# Substitutions in a minibinder against an Archelosauria C-type lectin domain-containing protein

Target sequence: MKLVLVLALALLGAVSARQLHEGTPEQEVPAEQGEEEPGEPEPPCPMESESFRMIVPGQGGHTCRYVFVNNCQPFWTAQRLCARCYHGHLASIHNYATNQRLRCTARARTNRGQVWIGGYTSRWHRCLRSHWIDHSLWNYSNWASGNPSHASQMCVALCTTGGRWRSVNCQARLPFICAY

Starting minibinder sequence: NFFSSGGGGIVMVSERQLRRYERAFRQFKRAYDAGDFSLHESIELYLSLLRFAQALERATSDSARVRRRLRELRRAVRRQLRHMERKINELMAQ

Here is the predicted structure of the unmutated complex.
Amino acid sequence: MKLVLVLALALLGAVSARQLHEGTPEQEVPAEQGEEEPGEPEPPCPMESESFRMIVPGQGGHTCRYVFVNNCQPFWTAQRLCARCYHGHLASIHNYATNQRLRCTARARTNRGQVWIGGYTSRWHRCLRSHWIDHSLWNYSNWASGNPSHASQMCVALCTTGGRWRSVNCQARLPFICAY
Amino acid sequence: NFFSSGGGGIVMVSERQLRRYERAFRQFKRAYDAGDFSLHESIELYLSLLRFAQALERATSDSARVRRRLRELRRAVRRQLRHMERKINELMAQ
């Protein structure tokens, strides 16, 4: 627990410090020894024909920006594509109006009846806890009957017919919604 | 360049900053590979590395040497993300 927080803060702190320019002088660290083999190719970003961008005016001057990607991927691969290609994350949903707007557009722009949204569940004792991967507060749910599931399906998909959410095997290949 | 830099600009990175990135990643990788983390902990570490990877995608330099090292670091980070994803999928199947 403590180690997770320390590692996360150290990693993110390294990239954040660049905005404060140099700061204090750093002691040089010996070059890391090791051979780096050629990395495996990353999958390419989805083609323009596979994406649809939507901008929704938000309250308080914020703008909500979404990309609907009709390129079927496992959950964590979809999240990597949101981050790498669109500089965002799988979308979180915080009210019914947003849910229905995303549902309607996903139904028009994708072809699988379900799309990934950025939710997952974890166990806490005998209960499930729901999380948005963007770390926003879980303050709204639209679960279909019998969901979320306690089985090994711990990723969240939005059904495009009615907008209800289901636990889905994270390896399923679905289109997805990024927010950025 | 129609959208890739819409949310954030390109960041010029000095050789010193690059070495900080490399050190931070090496320490992260060593600790993760040696540790034994729960599903939730593993997901949080994965998301942290993913944010680090996003920051690296915006980084560049006038120095060809720094640009080469950035590409190498990006490849290493992508490999680690895939490794961590496999571990998460294993934990989710239990």
């Amino acid at each position: 627990m403590k180690l997770v927080l320390v590692l996360a803060l150290a990693l993110l702190g390294a990239v954040s410090a660049r905005q404060l320019h140099e700061g204090t002088p750093e002691q040089e660290v010996p070059a890391e020894q090791g051979e780096e083999e050629p990395g495996e190719p990353e999958p390419p970003c989805p083609m323009e024909s596979e994406s649809f961008r939507m901008i929704v005016p938000g309250q308080g001057g914020h703008t909500c920006r979404y990309v609907f990607v009709n390129n079927c991927q496992p959950f964590w691969t979809a999240q990597r594509l949101c981050a790498r290609c669109y500089h965002g994350h799988l979308a979180s949903i915080h009210n019914y109006a947003t849910n229905q707007r995303l549902r309607c557009t996903a139904r028009a722009r994708t072809n699988r009846g379900q799309v990934w949204i950025g939710g997952y569940t974890s166990r806490w004792h005998r209960c499930l806890r729901s999380h948005w991967i963007d770390h926003s507060l879980w303050n709204y749910s639209n679960w279909a009957s019998g969901n979320p599931s306690h089985a090994s399906q711990m990723c969240v998909a939005l059904c495009t017919t009615g907008g209800r959410w289901r636990s889905v095997n994270c390896q399923a290949r679905l289109p997805f919604i990024c927010a950025y | 360049n129609f959208f890739s830099s819409g949310g954030g600009g390109i960041v010029m990175v000095s050789e010193r900053q690059l070495r900080r990135y490399e050190r931070a990643f090496r320490q992260f990788k060593r600790a993760y590979d040696a540790g034994d983390f729960s599903l939730h902990e593993s997901i949080e570490l994965y998301l942290s590395l993913l944010r680090f990877a996003q920051a690296l995608e915006r980084a560049t330099s006038d120095s060809a040497r720094v640009r080469r090292r950035l590409r190498e670091l990006r490849r290493a980070v992508r490999r680690q993300l895939r490794h961590m994803e496999r571990k998460i999928n294993e934990l989710m199947a239990q």

The site on the target, a C-type lectin domain-containing protein from Archelosauria, includes a helix bearing W76, Q79, R80, A83 and R84, a neighbouring surface around Y120, I133 and H135, and an acidic loop containing E42. In the starting design, binder helix 2 lies across the target helix and the neighbouring surface, while helix 3 reaches target E42, W76 and R80. Binder helices 1 and 2 also meet the target's hydrophobic N-terminal segment.

All structures and outcomes here are computed predictions, plausible but untested by experiment. Below, residues belong to the binder unless marked as the target's.

## The target helix and its flanks

In terms of binding the target, L50F is predicted to make the binder far inferior to the running best, here the starting design. L50, in helix 2, rests against target Q79, R80 and A83, whereas the phenylalanine variant cannot be placed reliably on the target. A rigid ring may be too bulky for the space between the helices, though there are no dependable new contacts to confirm this. L50 is retained.

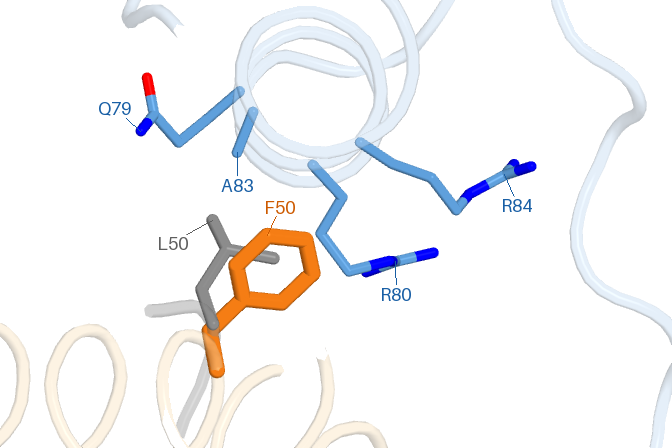
L50F, with the old side chain in gray, the new one in orange, and target Q79, R80, A83 and R84 in blue. Only one of the repeated predictions is pictured each time, with dashes for its possible hydrogen bonds; the description keeps to bonds found in a majority of the models.

The next variant carries R78Y and is modelled as a far tighter binder than the running best. R78, in helix 3, lies against target E42, and tyrosine keeps that contact while adding target R84. The pose shifts: Y46 gains packing and a hydrogen bond with target R80, N89 meets target Q171, and Y21 and A31 lose contacts with the target's N-terminal segment. Removing a positive charge near target R80 and R84 plausibly relieves repulsion. R78Y is carried forward.

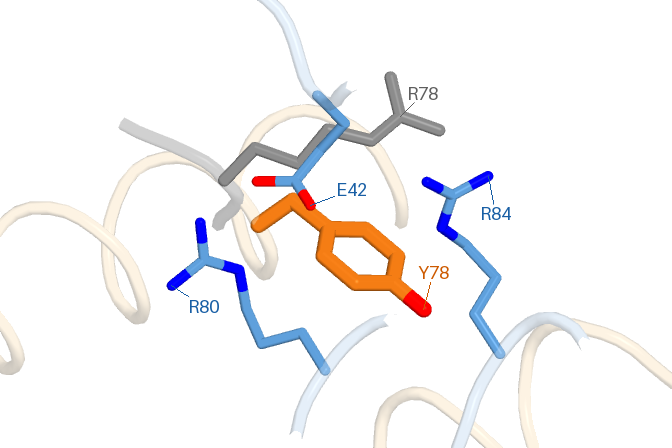
R78Y beside target E42, R80 and R84.

For E44N, the prediction is a setback. E44, in helix 2, forms a hydrogen bond with target H135, which asparagine only grazes. The shorter, neutral amide probably lacks the reach or the acceptor strength of the carboxylate. New contacts elsewhere, of F2 with target H135, F3 with target H89 and A24 with target V4, do not appear to compensate, and E44 stays.

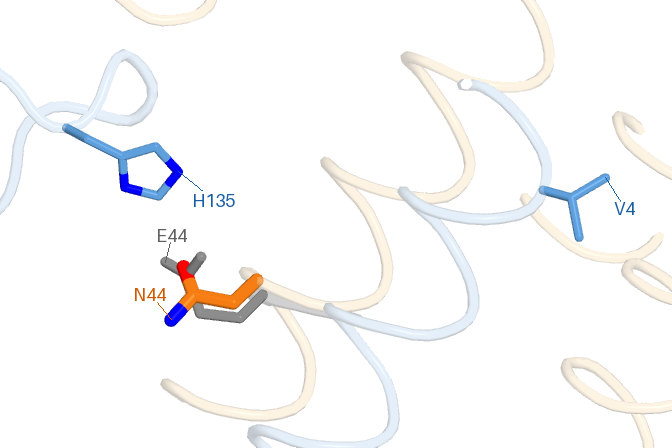
E44N with target V4 and H135.

Q54V raises the binder's predicted affinity. Both side chains at this helix 2 position sit against target A83, and in the variant L47 also reaches target Q79. The alanine methyl group offers no hydrogen bond to a glutamine amide, so a compact nonpolar neighbour is likely the better match. Q54V joins R78Y in the running best.

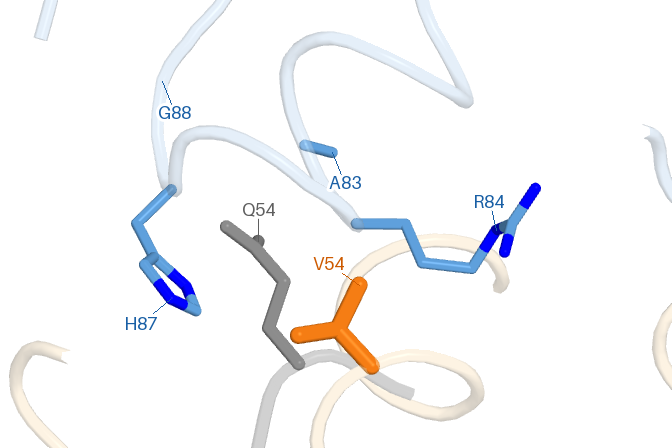
Q54V among target A83, R84, H87 and G88.

Y78N is expected to leave binding on par with the running best. Tyrosine's packing against target E42 and R84 gives way to a hydrogen bond with target R84. R51 gains contact with target L12, while Y46 and M92 lose hydrogen bonds to the backbones of target W76 and Q153, respectively. That a small amide does about as well as a ring suggests the earlier gain owes more to removing arginine than to adding an aromatic group. Y78 is kept.

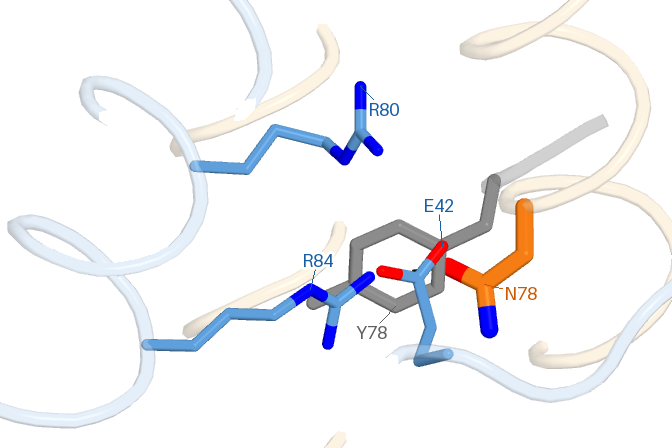
Y78N beside target E42, R80 and R84.

## Along binder helix 2

With L39A under evaluation, the computed result is about as tight a binder as the running best. L39 contacts target S122 and Q153, while alanine keeps only a faint contact with the latter. The binder repositions, and M92 trades target C155 for target M154. The leucine's packing at this edge of the site seems to contribute little, and the substitution is not adopted.

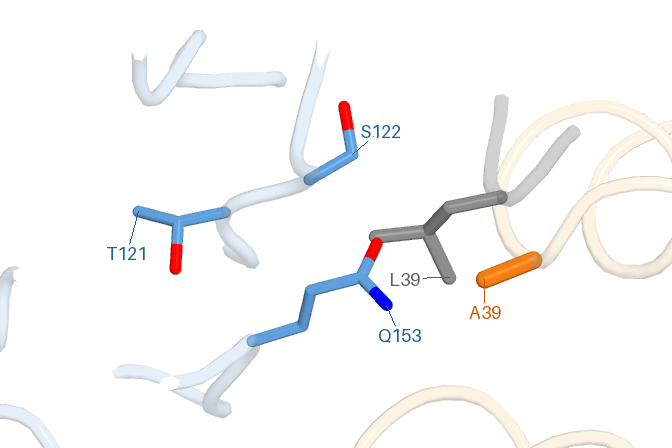
L39A near target T121, S122 and Q153.

S48I amounts to a neutral change in the model. In the running best, S48 has no persistent partner on the target, whereas isoleucine reaches target A8 and L11 in the N-terminal segment. The pairing is chemically reasonable, and the contacts do not explain why it brings no benefit. S48 remains.

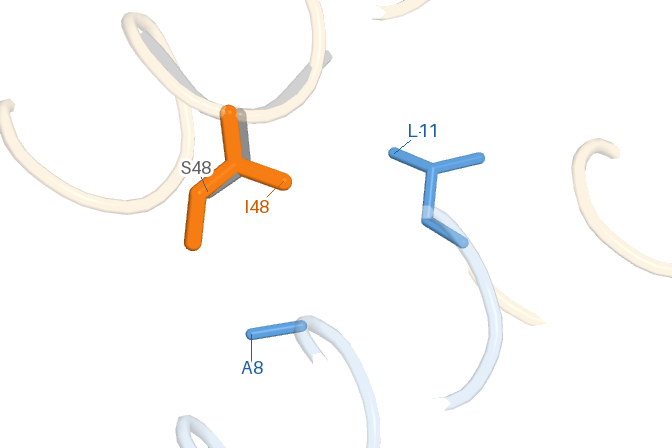
S48I facing target A8 and L11.

H40D keeps predicted affinity essentially unchanged. The histidine forms a hydrogen bond with target Y120, and in a shifted pose the aspartate bonds to target S122 instead. Exchanging one polar partner for another on the same target strand may be a roughly even trade. The running best keeps H40.

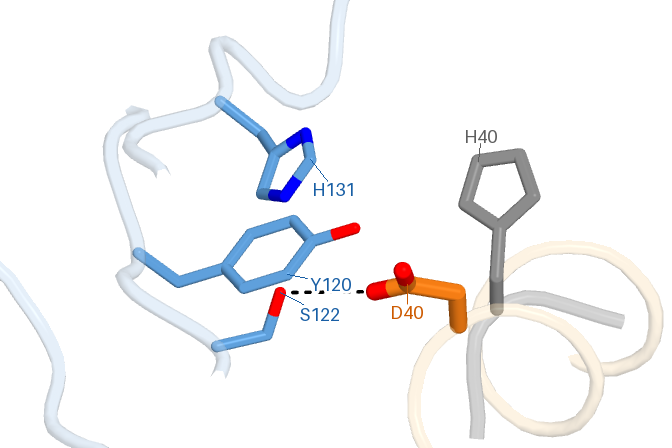
H40D with target Y120, S122 and H131.

In modelled binding, Y46W makes the design superior to the running best. Y46 lies against target W76 and R80, with hydrogen bonds to the backbone of the former and to the latter. Tryptophan gives up those bonds but spreads across target W76, Q79 and R80. As the pose adjusts, Y78 meets target R80 and N89 forms a hydrogen bond with target W76, while L47 leaves target Q79. The broader indole ring probably covers this helical face more effectively, although the changes in helix 3 may also contribute. Y46W is carried forward with Q54V and R78Y.

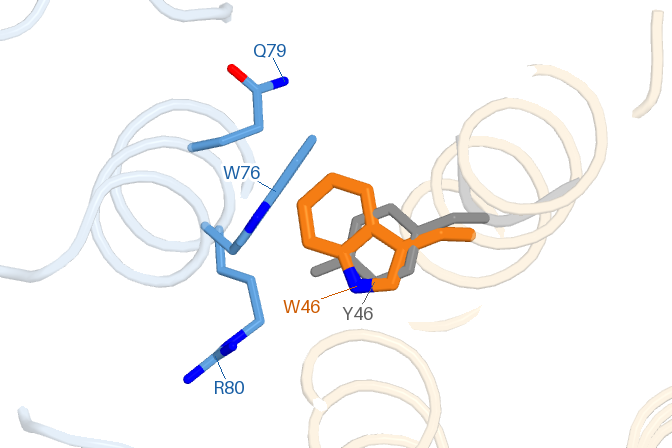
Y46W against target W76, Q79 and R80.

## The binder's N-terminal region and the target's acidic loop

The F2L variant is predicted to bind about as tightly as the running best. Position 2 lies in the binder's N-terminal loop, where neither phenylalanine nor leucine holds a lasting contact with the target in this comparison. The pose moves, but the choice between these hydrophobic side chains appears unimportant. F2 is retained.

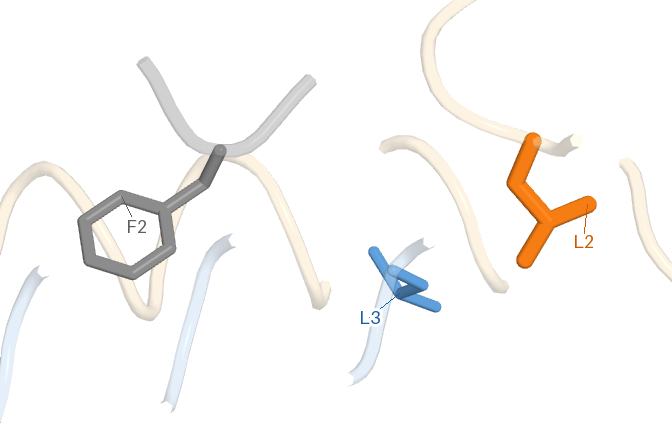
F2L near target L3, with the old binder laid onto the new pose.

The computed verdict on R19Y is a neutral change. This helix 1 position engages the target steadily as neither arginine nor tyrosine. The binder shifts, and the backbone of Q94 loses its hydrogen bond to target R123 without evident cost. The contrast with the same exchange at position 78 suggests that its value depends on the local partners. R19 stays.

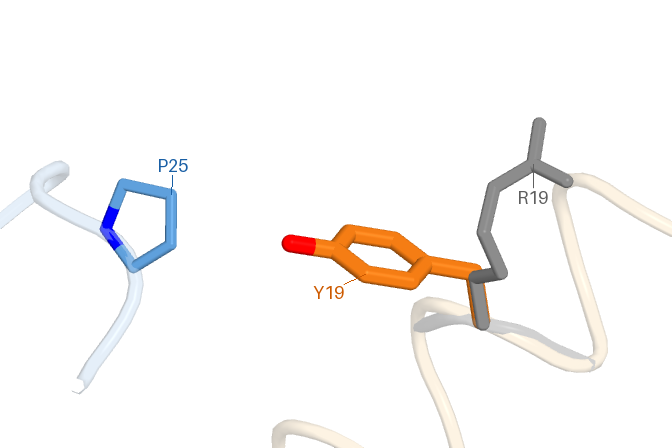
R19Y near target P25, with the old binder superposed on the new pose.

E72R leaves modelled affinity about where it was. E72, in helix 3, touches target E36, bringing like charges together. Arginine removes that pairing but only brushes target E32, Q33, G34 and E35. In the altered pose, F2 meets target H135 and F3 meets target A83 and H87. Charge reversal might be expected to help beside so acidic a stretch, but the loop may be too mobile and solvated to reward it. E72 is kept.

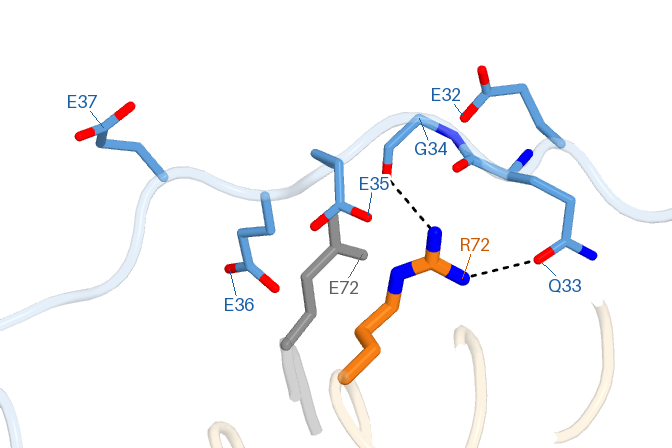
E72R alongside target E32, Q33, G34, E35, E36 and E37.

For binding the target, R82K is predicted to be on par with the running best. R82, in helix 3, forms a salt bridge with target E42 and a hydrogen bond to the backbone of target E40, while sitting near the like charge of target R80. Lysine loses the backbone bond, keeps the salt bridge and now touches target R80. The pose shifts, again bringing F2 to target H135 and F3 to target A83 and H87. The preserved charge pairing may be why either residue serves, and R82 remains.

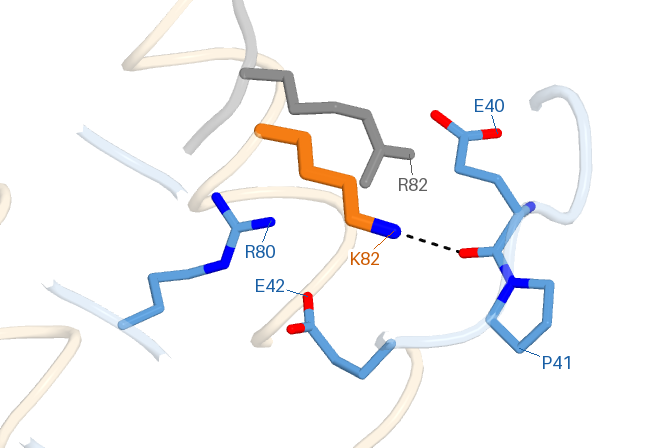
R82K with target E40, P41, E42 and R80.

E15D yields a binder whose expected affinity roughly matches that of the running best. Neither acidic side chain at this helix 1 position has a stable target contact, so shortening it presumably matters little. The binder settles differently, with N1 bonding to the backbone of target H87 and F2 resting on target D134 and H135, but to no net advantage. E15 is retained.

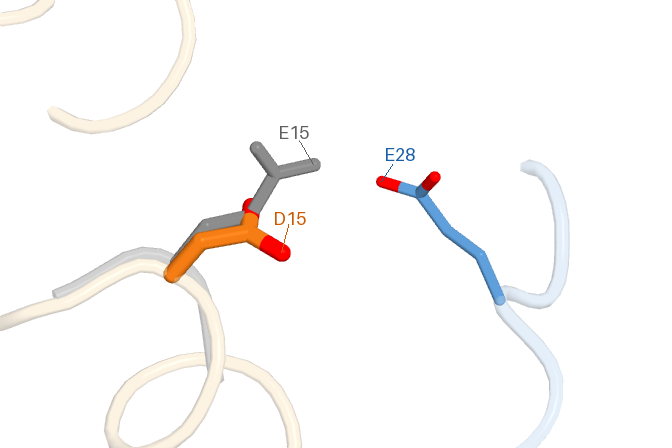
E15D near target E28, with the old binder laid onto the new pose.

## Around target W76 and back to the acidic loop

For I43M, the model indicates a neutral change. I43, in helix 2, nestles against target W76 and Y120, and the longer methionine keeps both while reaching target I133. The accompanying shift adds contacts from N1, F2 and F3, but separates L39 from target S122 and W46 from target R80, and breaks the hydrogen bond between H40 and target Y120. These gains and losses may cancel. I43 stays.

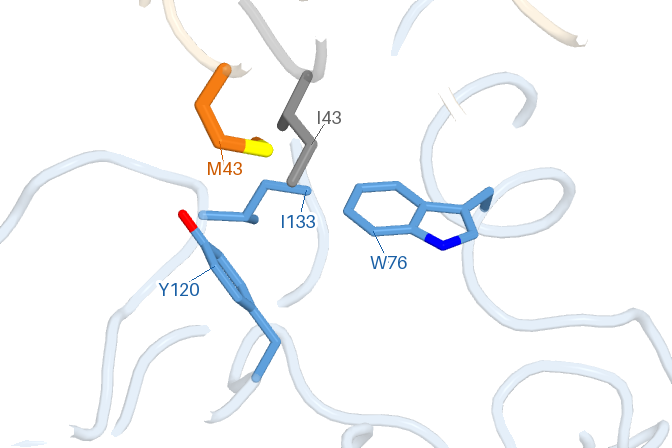
I43M among target W76, Y120 and I133.

W46I sharply lowers predicted affinity. Tryptophan spans target W76, Q79 and R80, but with isoleucine no dependable binding arrangement emerges. Since tyrosine supports the complex and tryptophan improves on it, this position seems to need a broad aromatic surface that a short, branched side chain cannot supply, even a hydrophobic one. W46 is kept.

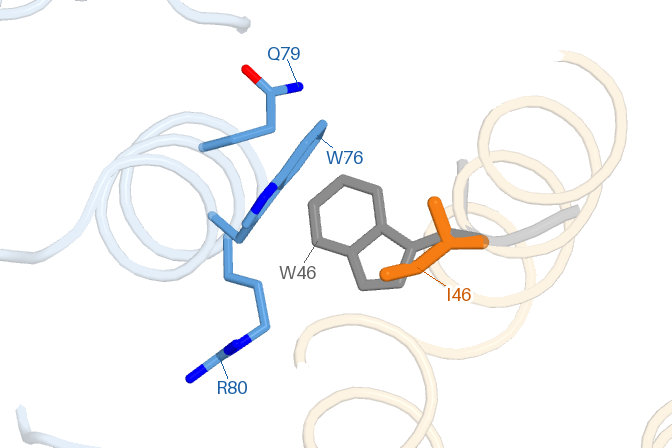
W46I with target W76, Q79 and R80, the variant laid onto the earlier design's pose.

E72D is computed to put binding level with the running best. The shorter aspartate gives up the like-charge contact with target E36 and finds no regular partner, while the pose shifts and H40 loses its hydrogen bond to target Y120. Glutamate, arginine and aspartate all fare similarly, suggesting that charge here has little influence. The substitution is not adopted.

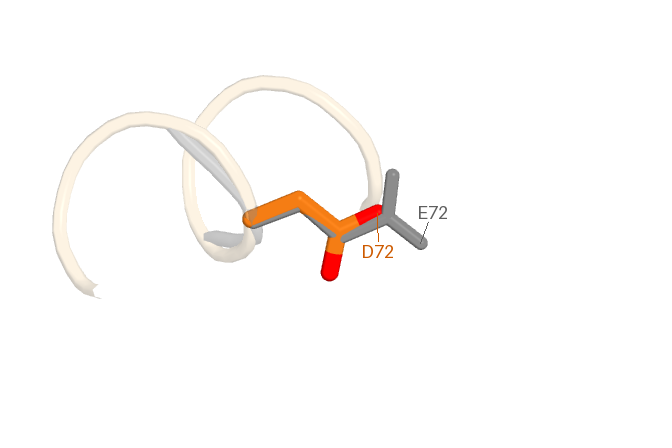
E72D, with the old binder laid onto the new pose and no target residue close enough to be drawn.

## The interface as a whole

The best design overall combines Y46W, Q54V and R78Y. It is predicted to bind far better than the starting design, and its interface is modelled with confidence.

Final minibinder sequence: NFFSSGGGGIVMVSERQLRRYERAFRQFKRAYDAGDFSLHESIELWLSLLRFAVALERATSDSARVRRRLRELRRAVYRQLRHMERKINELMAQ

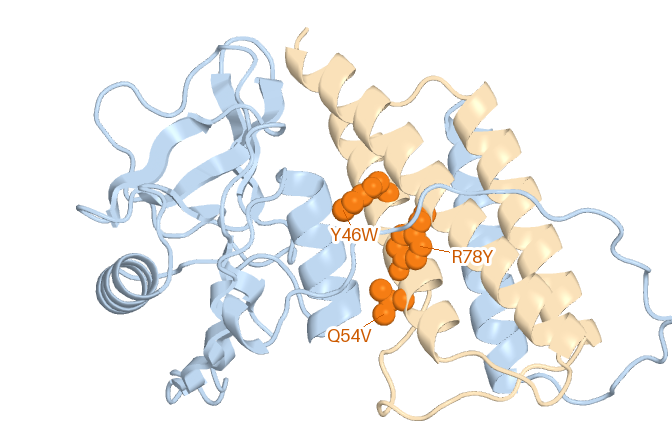
The whole final complex, with the target in pale blue, the binder in pale orange and the side chains introduced by Y46W, Q54V and R78Y as orange spheres.

The predictions favor a binder whose helices 2 and 3 fit closely around the target helix running from W76 to R84. On helix 2, this means a large aromatic residue at position 46, preferably tryptophan, leucine at 50, and a compact nonpolar residue such as valine at 54, opposite target A83. Glutamate is preferred at 44 for its reach to target H135, and either isoleucine or methionine suits 43. On helix 3, position 78 favors an uncharged residue, tyrosine or asparagine, beside the target's arginines, while 82 can pair with target E42 as arginine or lysine. E85, I88, N89 and M92 also surround target W76, although no variant tests them.

The choices to avoid, by these predictions, are phenylalanine at 50, isoleucine in place of the ring at 46, arginine at 78 and asparagine at 44. The substitutions tried at positions 2, 15, 19, 39, 40, 48 and 72 make little difference, so extra contacts at the margins appear to matter less than the shape and charge presented to the target helix.